# Shaping a nanobody interface on a DUF551 protein

The target was a DUF551 domain-containing protein, and the sequence used may represent just one of its domains.

Target sequence: MKWNKFALRKTDEEEKQYFGTDEIWSEPVPDSEEMVLVSDGVTIWLDEWYSDTDGANLMDSDALGLYWMPLPELPKEVNNDSEV

Starting nanobody: EVKLVESGGGLVQPGGSLRLSCAASGRTFSSLNMGWYRQTPGKQRDLVAGISTDGDTFYGDSVKGRFTISRDNTKNTVYLQMNSLKPEDTAVYYCAAAFPVTGPGPATLYWGQGTQVTVSS

Co-folded model of the target and the binder:
């Protein structure tokens, strides 16, 4: 299972001055406007990663404490070829 | 998707100069604040220089007056001109991109792979 965790780190003084915020999302984050799989460890749902002047978060959930992974590739081996 | 690729690193003598480039692909470059971080082994990445979507610049105290950041939105590229290089400038330099944040929420950063700069005689 290759779930990423939404986690925050604190900015240092220079980062706060430049970015205007106390916190930055750590490590892998989704691309802007990317639809991703999201989980709380019990259920899985879809949500979109979104950034605006208020910062970055999931569109319909607060990402902190949740997990995410990219959507799988769509099926592509179903036409005139018997291979998977 | 935002993909960043750094180039221009290398070995240079103290007092020398290098120009780093960071090519961005994917999303519109002009909507991103761009910056350069650097990291030595065993330490956290440190913000070295930044340039906003509006062209406003920021420099860390240790590089102010020696480094110049610039951007060319027609080429989706940010540059770091490094002059008067010192051995303590030796590090991996990372290009970073962020969407502008004016509100209270957290920012997000996208990173390149890094380019090594070594200042040694």
């Amino acid at each position: 299972m290759k779930w990423n965790k939404f986690a925050l780190r604190k900015t240092d003084e220079e980062e706060k001055q430049y970015f205007g915020t106390d916190e930055i999302w750590s490590e892998p984050v989704p691309d802007s406007e990317e639809m991703v799989l999201v989980s709380d460890g019990v259920t899985i749902w879809l949500d979109e990663w979104y950034s605006d002047t208020d910062g970055a978060n999931l569109m319909d959930s607060d990402a902190l404490g949740l997990y995410w992974m990219p959507l799988p590739e769509l099926p592509k081996e179903v036409n005139n070829d018997s291979e998977v | 998707e935002v993909k960043l690729v750094e180039s221009g690193g290398g070995l240079v003598q103290p007092g020398g100069s290098l120009r780093l480039s960071c090519a961005a692909s994917g999303r519109t470059f002009s909507s991103l604040n761009m910056g350069w971080y650097r990291q030595t082994p065993g330490k956290q990445r440190d913000l070295v220089a930044g340039i906003s979507t509006d062209g406003d610049t920021f420099y860390g105290d240790s590089v102010k007056g020696r480094f110049t950041i610039s951007r060319d939105n027609t080429k989706n590229t940010v540059y770091l001109q490094m002059n008067s290089l010192k051995p303590e400038d030796t590090a991996v330099y990372y290009c970073a991109a962020a969407f502008p944040v004016t509100g209270p929420g957290p920012a997000t950063l996208y990173w390149g792979q890094g380019t090594q700069v070594t200042v040694s005689s």

The site on the target combined a helix carrying E14, E15, Y18 and F19, a strand containing E23, I24 and W25, and a loop from D52 to G55, flanked by S51 and A56. The binder met the helix mainly with its framework and first two binding loops, CDR1 and CDR2, while CDR3 ran along the strand and loop. Numbering is sequential along each chain and follows no antibody scheme.

Every structure and every effect on binding described here was computed by a predictive model, and none was measured. Each design was made from the current lead, initially the starting nanobody, and replaced it only by coming out ahead.

## CDR3 and the target's loops

The first design, T102V+Y110R, left computed binding about the same. Both edits lay in CDR3. Valine kept the backbone hydrogen bond to target T53 and added packing against it, while arginine traded tyrosine's contact with target D31 for a hydrogen bond to the backbone of target P30.

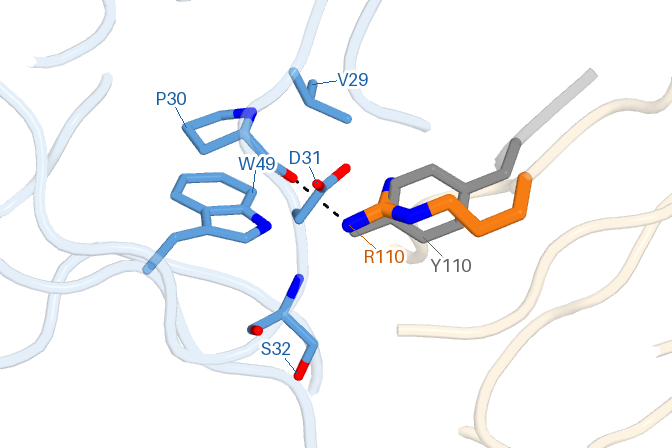
Y110R near target P30, D31 and S32, with the old side chain in gray, the new one in orange and target residues in blue. Dashes in these pictures mark polar contacts in a single prediction; the text counts only contacts that most of the models share.

Y110F came out level with the current lead in the prediction. Without its hydroxyl, the ring no longer rested on target D31 and only grazed target S32, suggesting that the original contact contributed little.

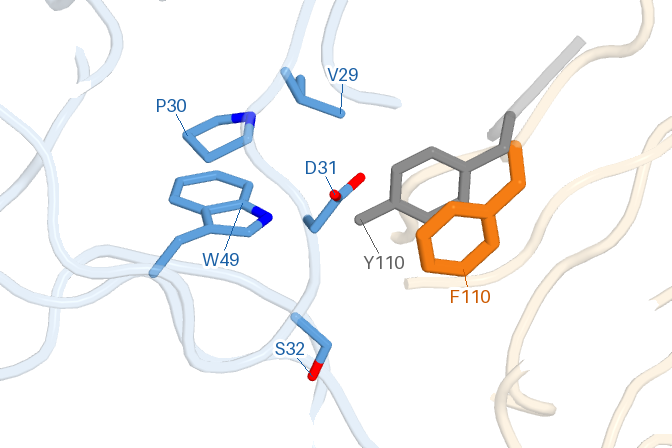
Y110F beside target D31, S32 and W49.

T102Q made no appreciable difference to computed binding. Like valine, glutamine packed against target T53 and preserved the hydrogen bond. That bond joined two backbones, so it needed no particular side chain.

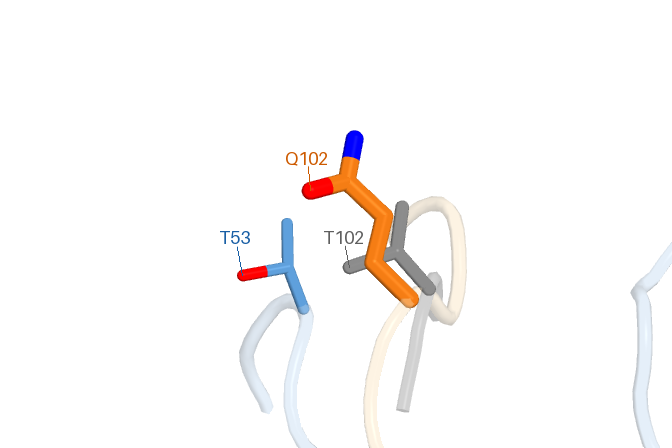
T102Q beside target T53.

M34I+V101H+T102I also tied in the prediction. In CDR1, I34 retained the backbone hydrogen bond to target Y18. Binder position 101 shifted its packing from target G55 to T21, and I102 behaved like the earlier replacements there.

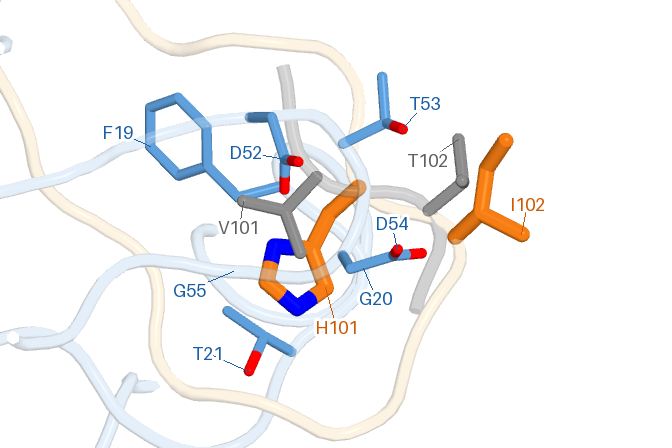
V101H+T102I near target T21, T53 and G55.

With G50A+P104D+T108V, computed binding held steady. The added methyl in CDR2 packed on target Y18, which glycine had only brushed, and binder position 104 stayed at the fringe. Valine extended position 108's contacts from target A56 to W25 and V29, while framework L47 lost its packing on target E15. The extra nonpolar contact brought no net benefit.

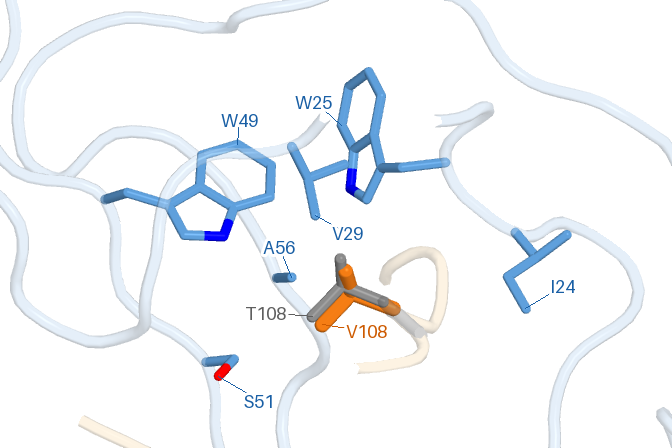
T108V among target W25, V29, W49 and A56.

T102M left the prediction essentially unchanged. Methionine again kept the backbone bond and lay against target T53. With branched, polar and flexible replacements all tolerated, this position appeared to work through its main chain.

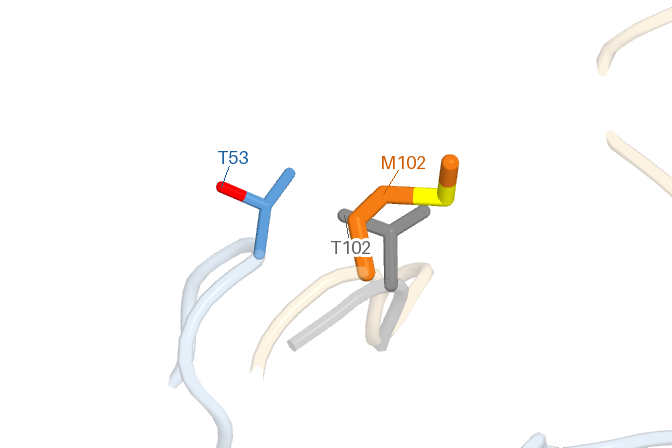
T102M next to target T53.

P106K, further along CDR3, finished even in the prediction. Lysine preserved proline's packing on target L8, E23 and W25 and its backbone bond to target A56. It added a salt bridge to target E23, but binder A107 lost its backbone bond to that same residue, so gain and loss may have cancelled.

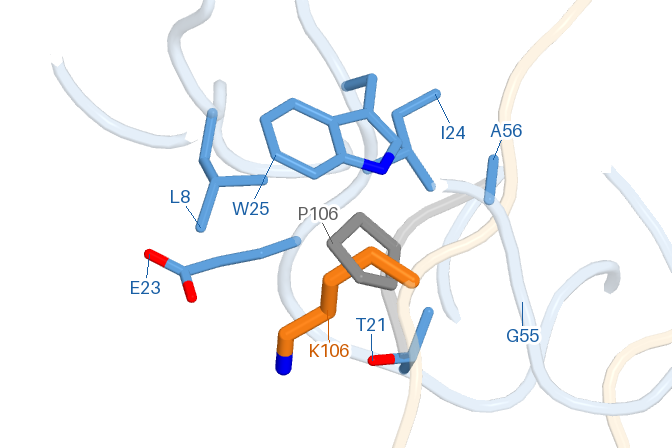
P106K among target L8, E23, W25 and A56.

Computed binding scarcely moved with P100R+P104D. Arginine reached toward target Q17 through G20, but both new side chains, like the prolines before them, only skimmed the surface. Elsewhere, binder G35 gained a backbone hydrogen bond to target Y18, and binder Y37 lost its bond to target E15.

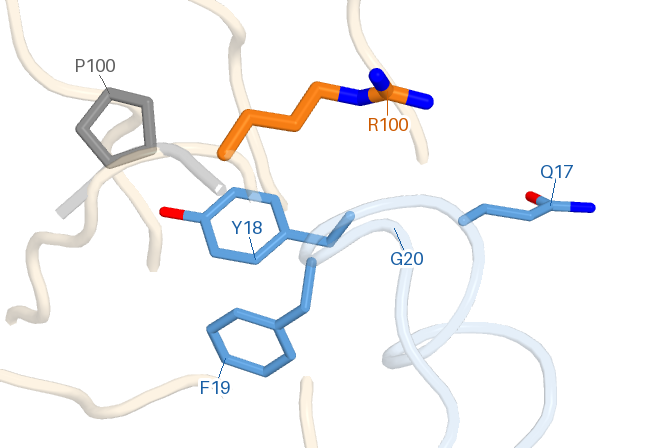
P100R near target Q17, Y18, F19 and G20.

## The two flanks of CDR3

F99D+A107I+T108V sent computed binding sharply down. The original residues had packed on target S51 and A56 and made backbone bonds to target E23 and W25. The variant could not be placed reliably, so no new contacts could explain the drop. T108V had been tolerated in another combination, which cast suspicion on the other two edits or on their interplay with it.

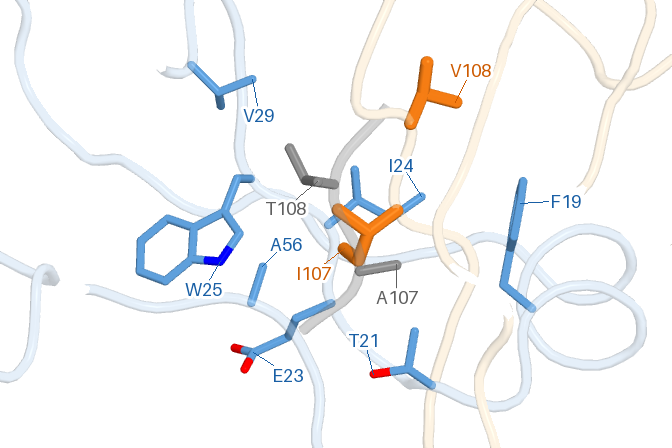
A107I+T108V laid onto the earlier design's pose, near target F19, I24, W25 and A56.

F99D+L109I came out ahead in the prediction and became the current lead. Where phenylalanine had simply packed on target S51, aspartate also hydrogen-bonded to it and touched target D52. A small hydrogen-bond acceptor plausibly suited this polar patch. Isoleucine kept leucine's hydrophobic contacts with target F19 and I24. Neither edit was tested alone, so the credit belonged to the pair, but the result made A107I the likelier cause of the preceding drop.

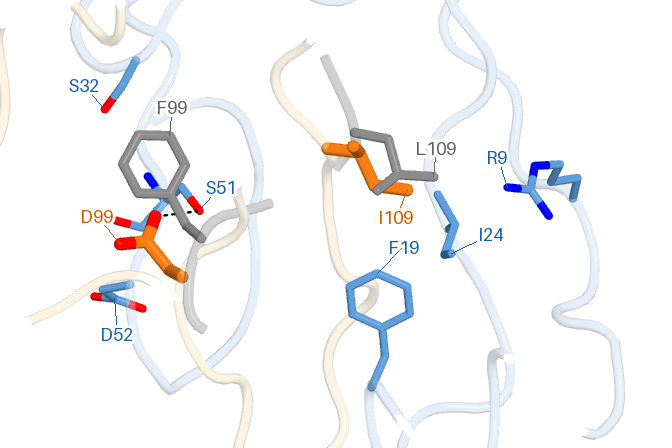
F99D+L109I with target F19, I24, S51 and D52.

On this new background, F58H+A107V left computed binding where it was. In CDR2, histidine kept phenylalanine's contacts with target Q17 and Y18 but lost E14. Valine retained both backbone bonds to the target strand and added packing on target F19, T21 and I24. Binder position 107 thus seemed to have room for a modestly larger side chain.

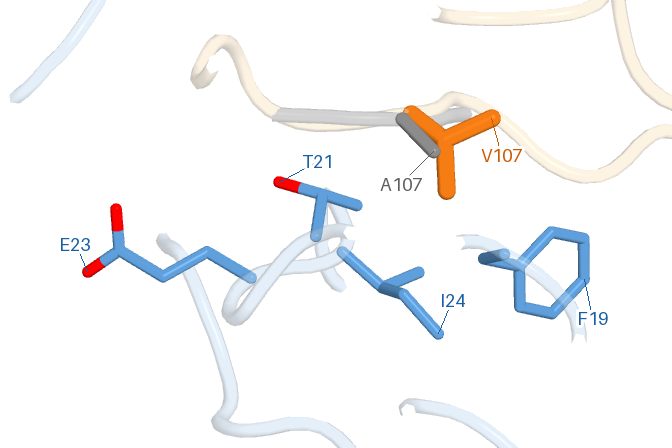
A107V beside target F19, T21, E23 and I24.

## Around the target helix

G50K fell far behind the current lead in the prediction. Glycine had sat at the edge of contact with target Y18, and the lysine variant yielded no trustworthy arrangement of the complex. Since alanine had been tolerated, a reasonable inference was that this space could take a methyl group but not a long, charged chain.

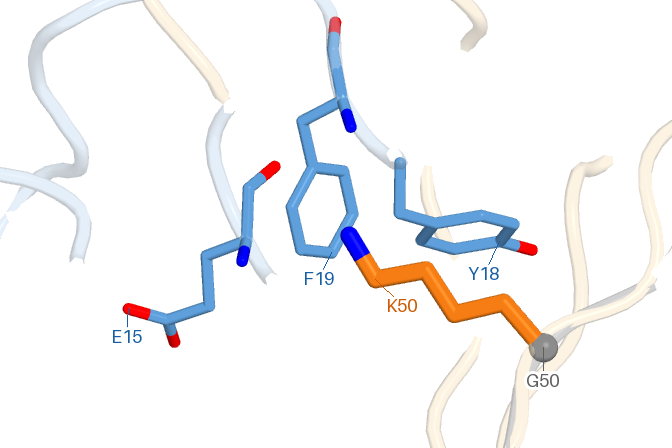
G50K laid onto the earlier design's pose, near target E15, Y18 and F19.

Computed binding also went down steeply with F58Q+I109Y. Glutamine held on to target Y18 but gave up E14 and Q17. Tyrosine still packed on target F19 and I24 and formed a hydrogen bond to target E15, while framework Y37 and L47 lost their bond and packing, respectively, with that glutamate. The larger ring may have disturbed the framework's fit on the helix, although the loss at binder position 58 could also have mattered.

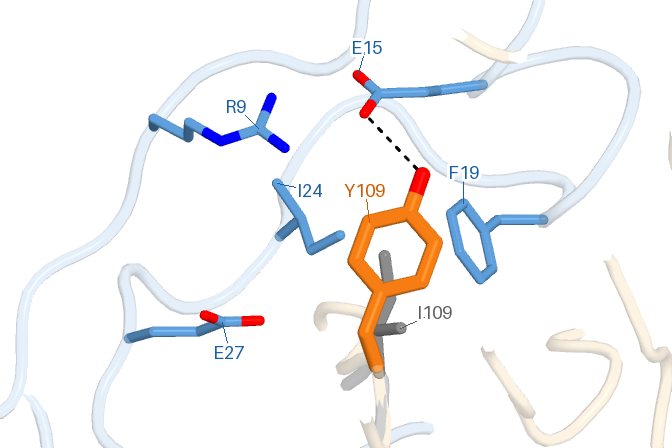
I109Y among target E15, F19 and I24.

N33W+P106K drew level in the prediction. In CDR1, tryptophan covered target F19 as well as Y18, but neighbouring binder M34 lost its backbone bond to target Y18. Lysine again reproduced proline's contacts, this time without a salt bridge. Contacts shifted elsewhere too, with no overall advantage.

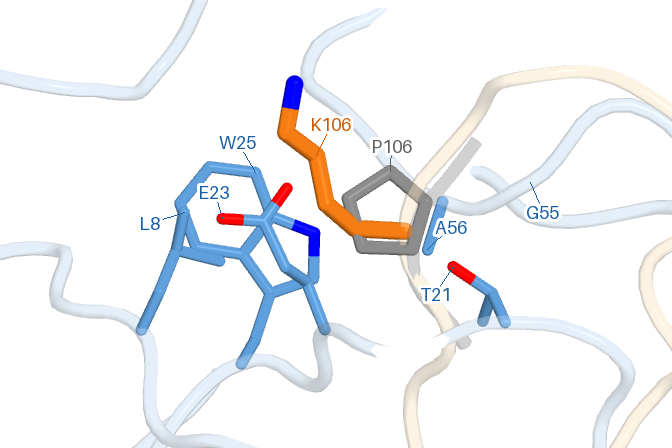
P106K near target L8, T21, E23 and W25.

## CDR3 from its tip to its base

G103R lowered computed binding. Arginine packed against target D54 and formed a salt bridge with it, but glycine's backbone bond to target T53 disappeared, as did the one between binder G105 and target D54. Glycine can adopt backbone angles that are difficult for other residues, and it probably allowed the two loops to pair. The new charge pair apparently could not make up for that.

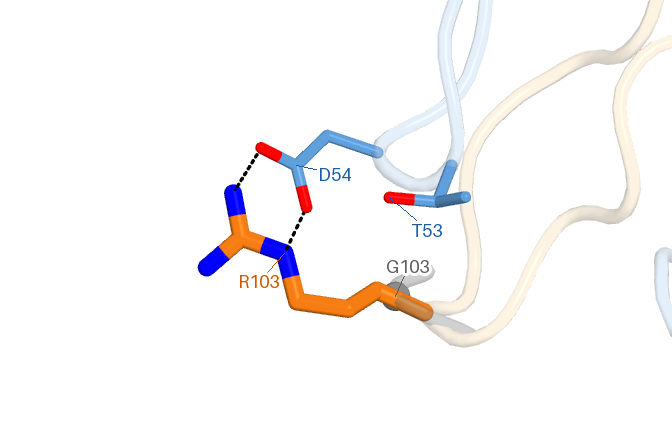
G103R beside target T53 and D54.

With A107P, computed binding went up, and the edit joined F99D+L109I in the current lead. Alanine had made backbone bonds to target E23 and W25. Proline, which has no backbone NH to donate, kept only the bond to W25, but packed on target T21 and I24. Binder P106 also gained a backbone hydrogen bond to target W25 while losing its packing on E23. The ring may have held CDR3 in a shape that fitted the strand, outweighing the contacts lost.

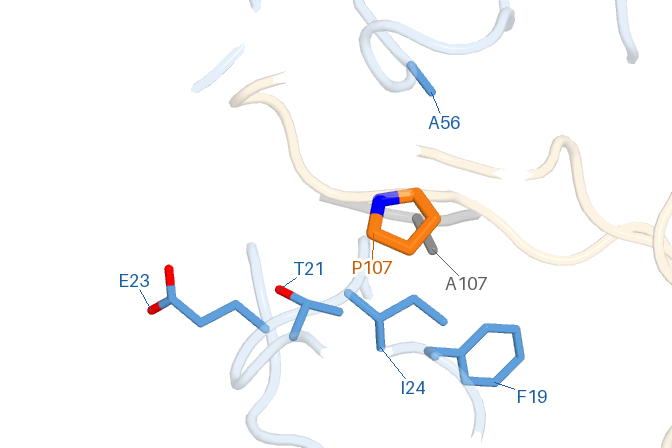
A107P among target F19, T21, E23 and I24.

T108H came out behind this lead in the prediction. Threonine had nestled against target W25, W49 and A56, whereas histidine touched target D31 and hydrogen-bonded to W49. Among other shifts, binder D99 lost its packing on target S51. Given the earlier tolerance of valine, which is close to threonine in shape, this spot seemed to prefer a compact, branched side chain.

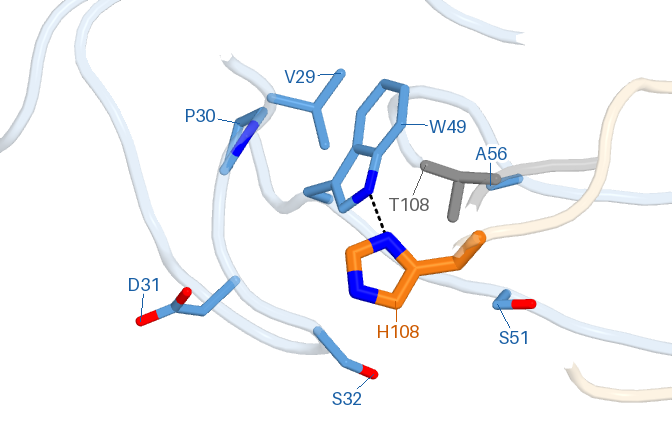
T108H with target D31, W49, S51 and A56.

I109F+Y110A brought a large fall in computed binding. Phenylalanine touched the same target residues as isoleucine, F19 and I24, while alanine gave up tyrosine's packing on target S32 and found no stable partner. Either edit could have been responsible. Still, both designs with an aromatic ring at binder position 109 had now fared much worse, suggesting a poor fit despite the retained contacts.

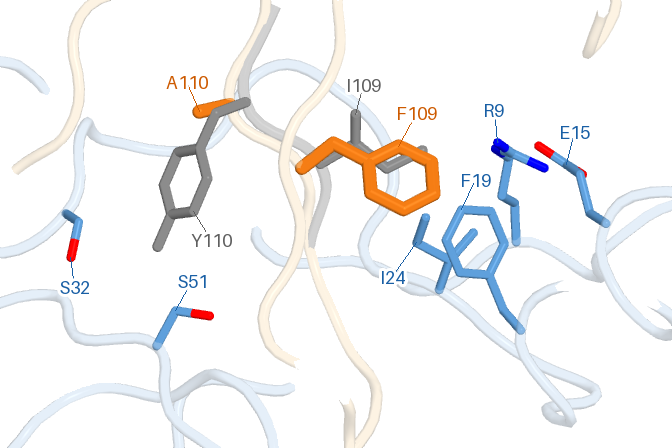
I109F+Y110A near target F19, I24, S32 and S51.

N33L+P106L+Y110F moved ahead in the prediction and became the current lead. Asparagine had only grazed target Y18, whereas L33 packed on both Y18 and F19, a natural match of an aliphatic chain to aromatic rings. Binder L106 kept its backbone bonds and its contact with target L8, exchanging packing on target W25 for T21 and E23. Binder F110 touched target S51 as well as S32. Y110F alone had been neutral on the starting nanobody, but the background had since changed, and no single edit could claim the gain.

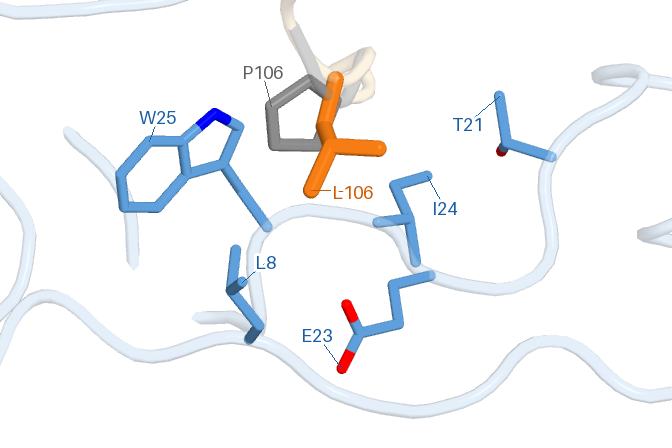
P106L among target L8, T21, E23 and W25.

## The interface as a whole

The best design overall carried N33L+F99D+P106L+A107P+L109I+Y110F. Its computed binding was far above that of the starting nanobody, and its interface was predicted with confidence.

Final sequence: EVKLVESGGGLVQPGGSLRLSCAASGRTFSSLLMGWYRQTPGKQRDLVAGISTDGDTFYGDSVKGRFTISRDNTKNTVYLQMNSLKPEDTAVYYCAAADPVTGPGLPTIFWGQGTQVTVSS

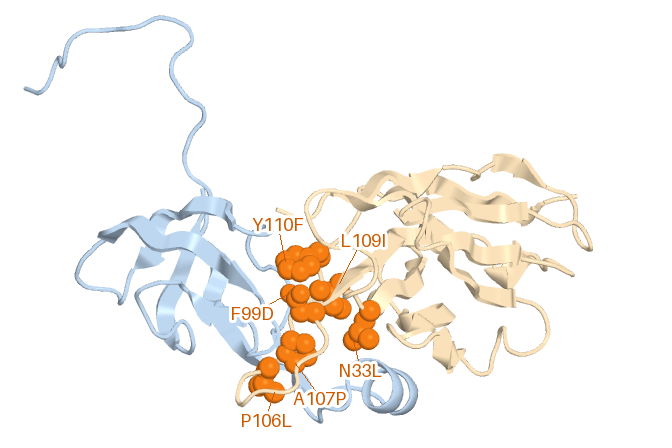
The whole final complex, with the target in pale blue, the binder in pale orange and side chains that differ from the start as orange spheres.

At the target helix and neighbouring strand, the predictions favored moderately sized nonpolar side chains. Binder L33 lay on target Y18 and F19, and binder P107 and I109 on target F19 and I24. Binder L47 and F58 added packing on the helix, and Y37 hydrogen-bonded to target E15. Of the retained edits, only proline at 107 was shown to raise computed binding by itself.

Along the rest of CDR3, they favored a small polar D99 against target S51, a compact residue at 108 beside target W25 and W49, and a ring at 110 near target S32, though arginine was tolerated there. Backbone hydrogen bonds from binder positions 102, 103 and 105 to 107 tied the loop to the target. Position 102 accepted varied side chains and 106 took proline, lysine or leucine, while 103 was better left as glycine.

The predictions argued against long, charged replacements for the binder's glycines at 50 and 103, and against histidine at 108. With less certainty, because those edits came in combinations, they also disfavored aromatic rings at 109, isoleucine at 107, glutamine at 58 and alanine at 110. Neither added salt bridge raised computed binding, and the favored designs combined a paired CDR3 backbone with side chains sized to the surface beneath them.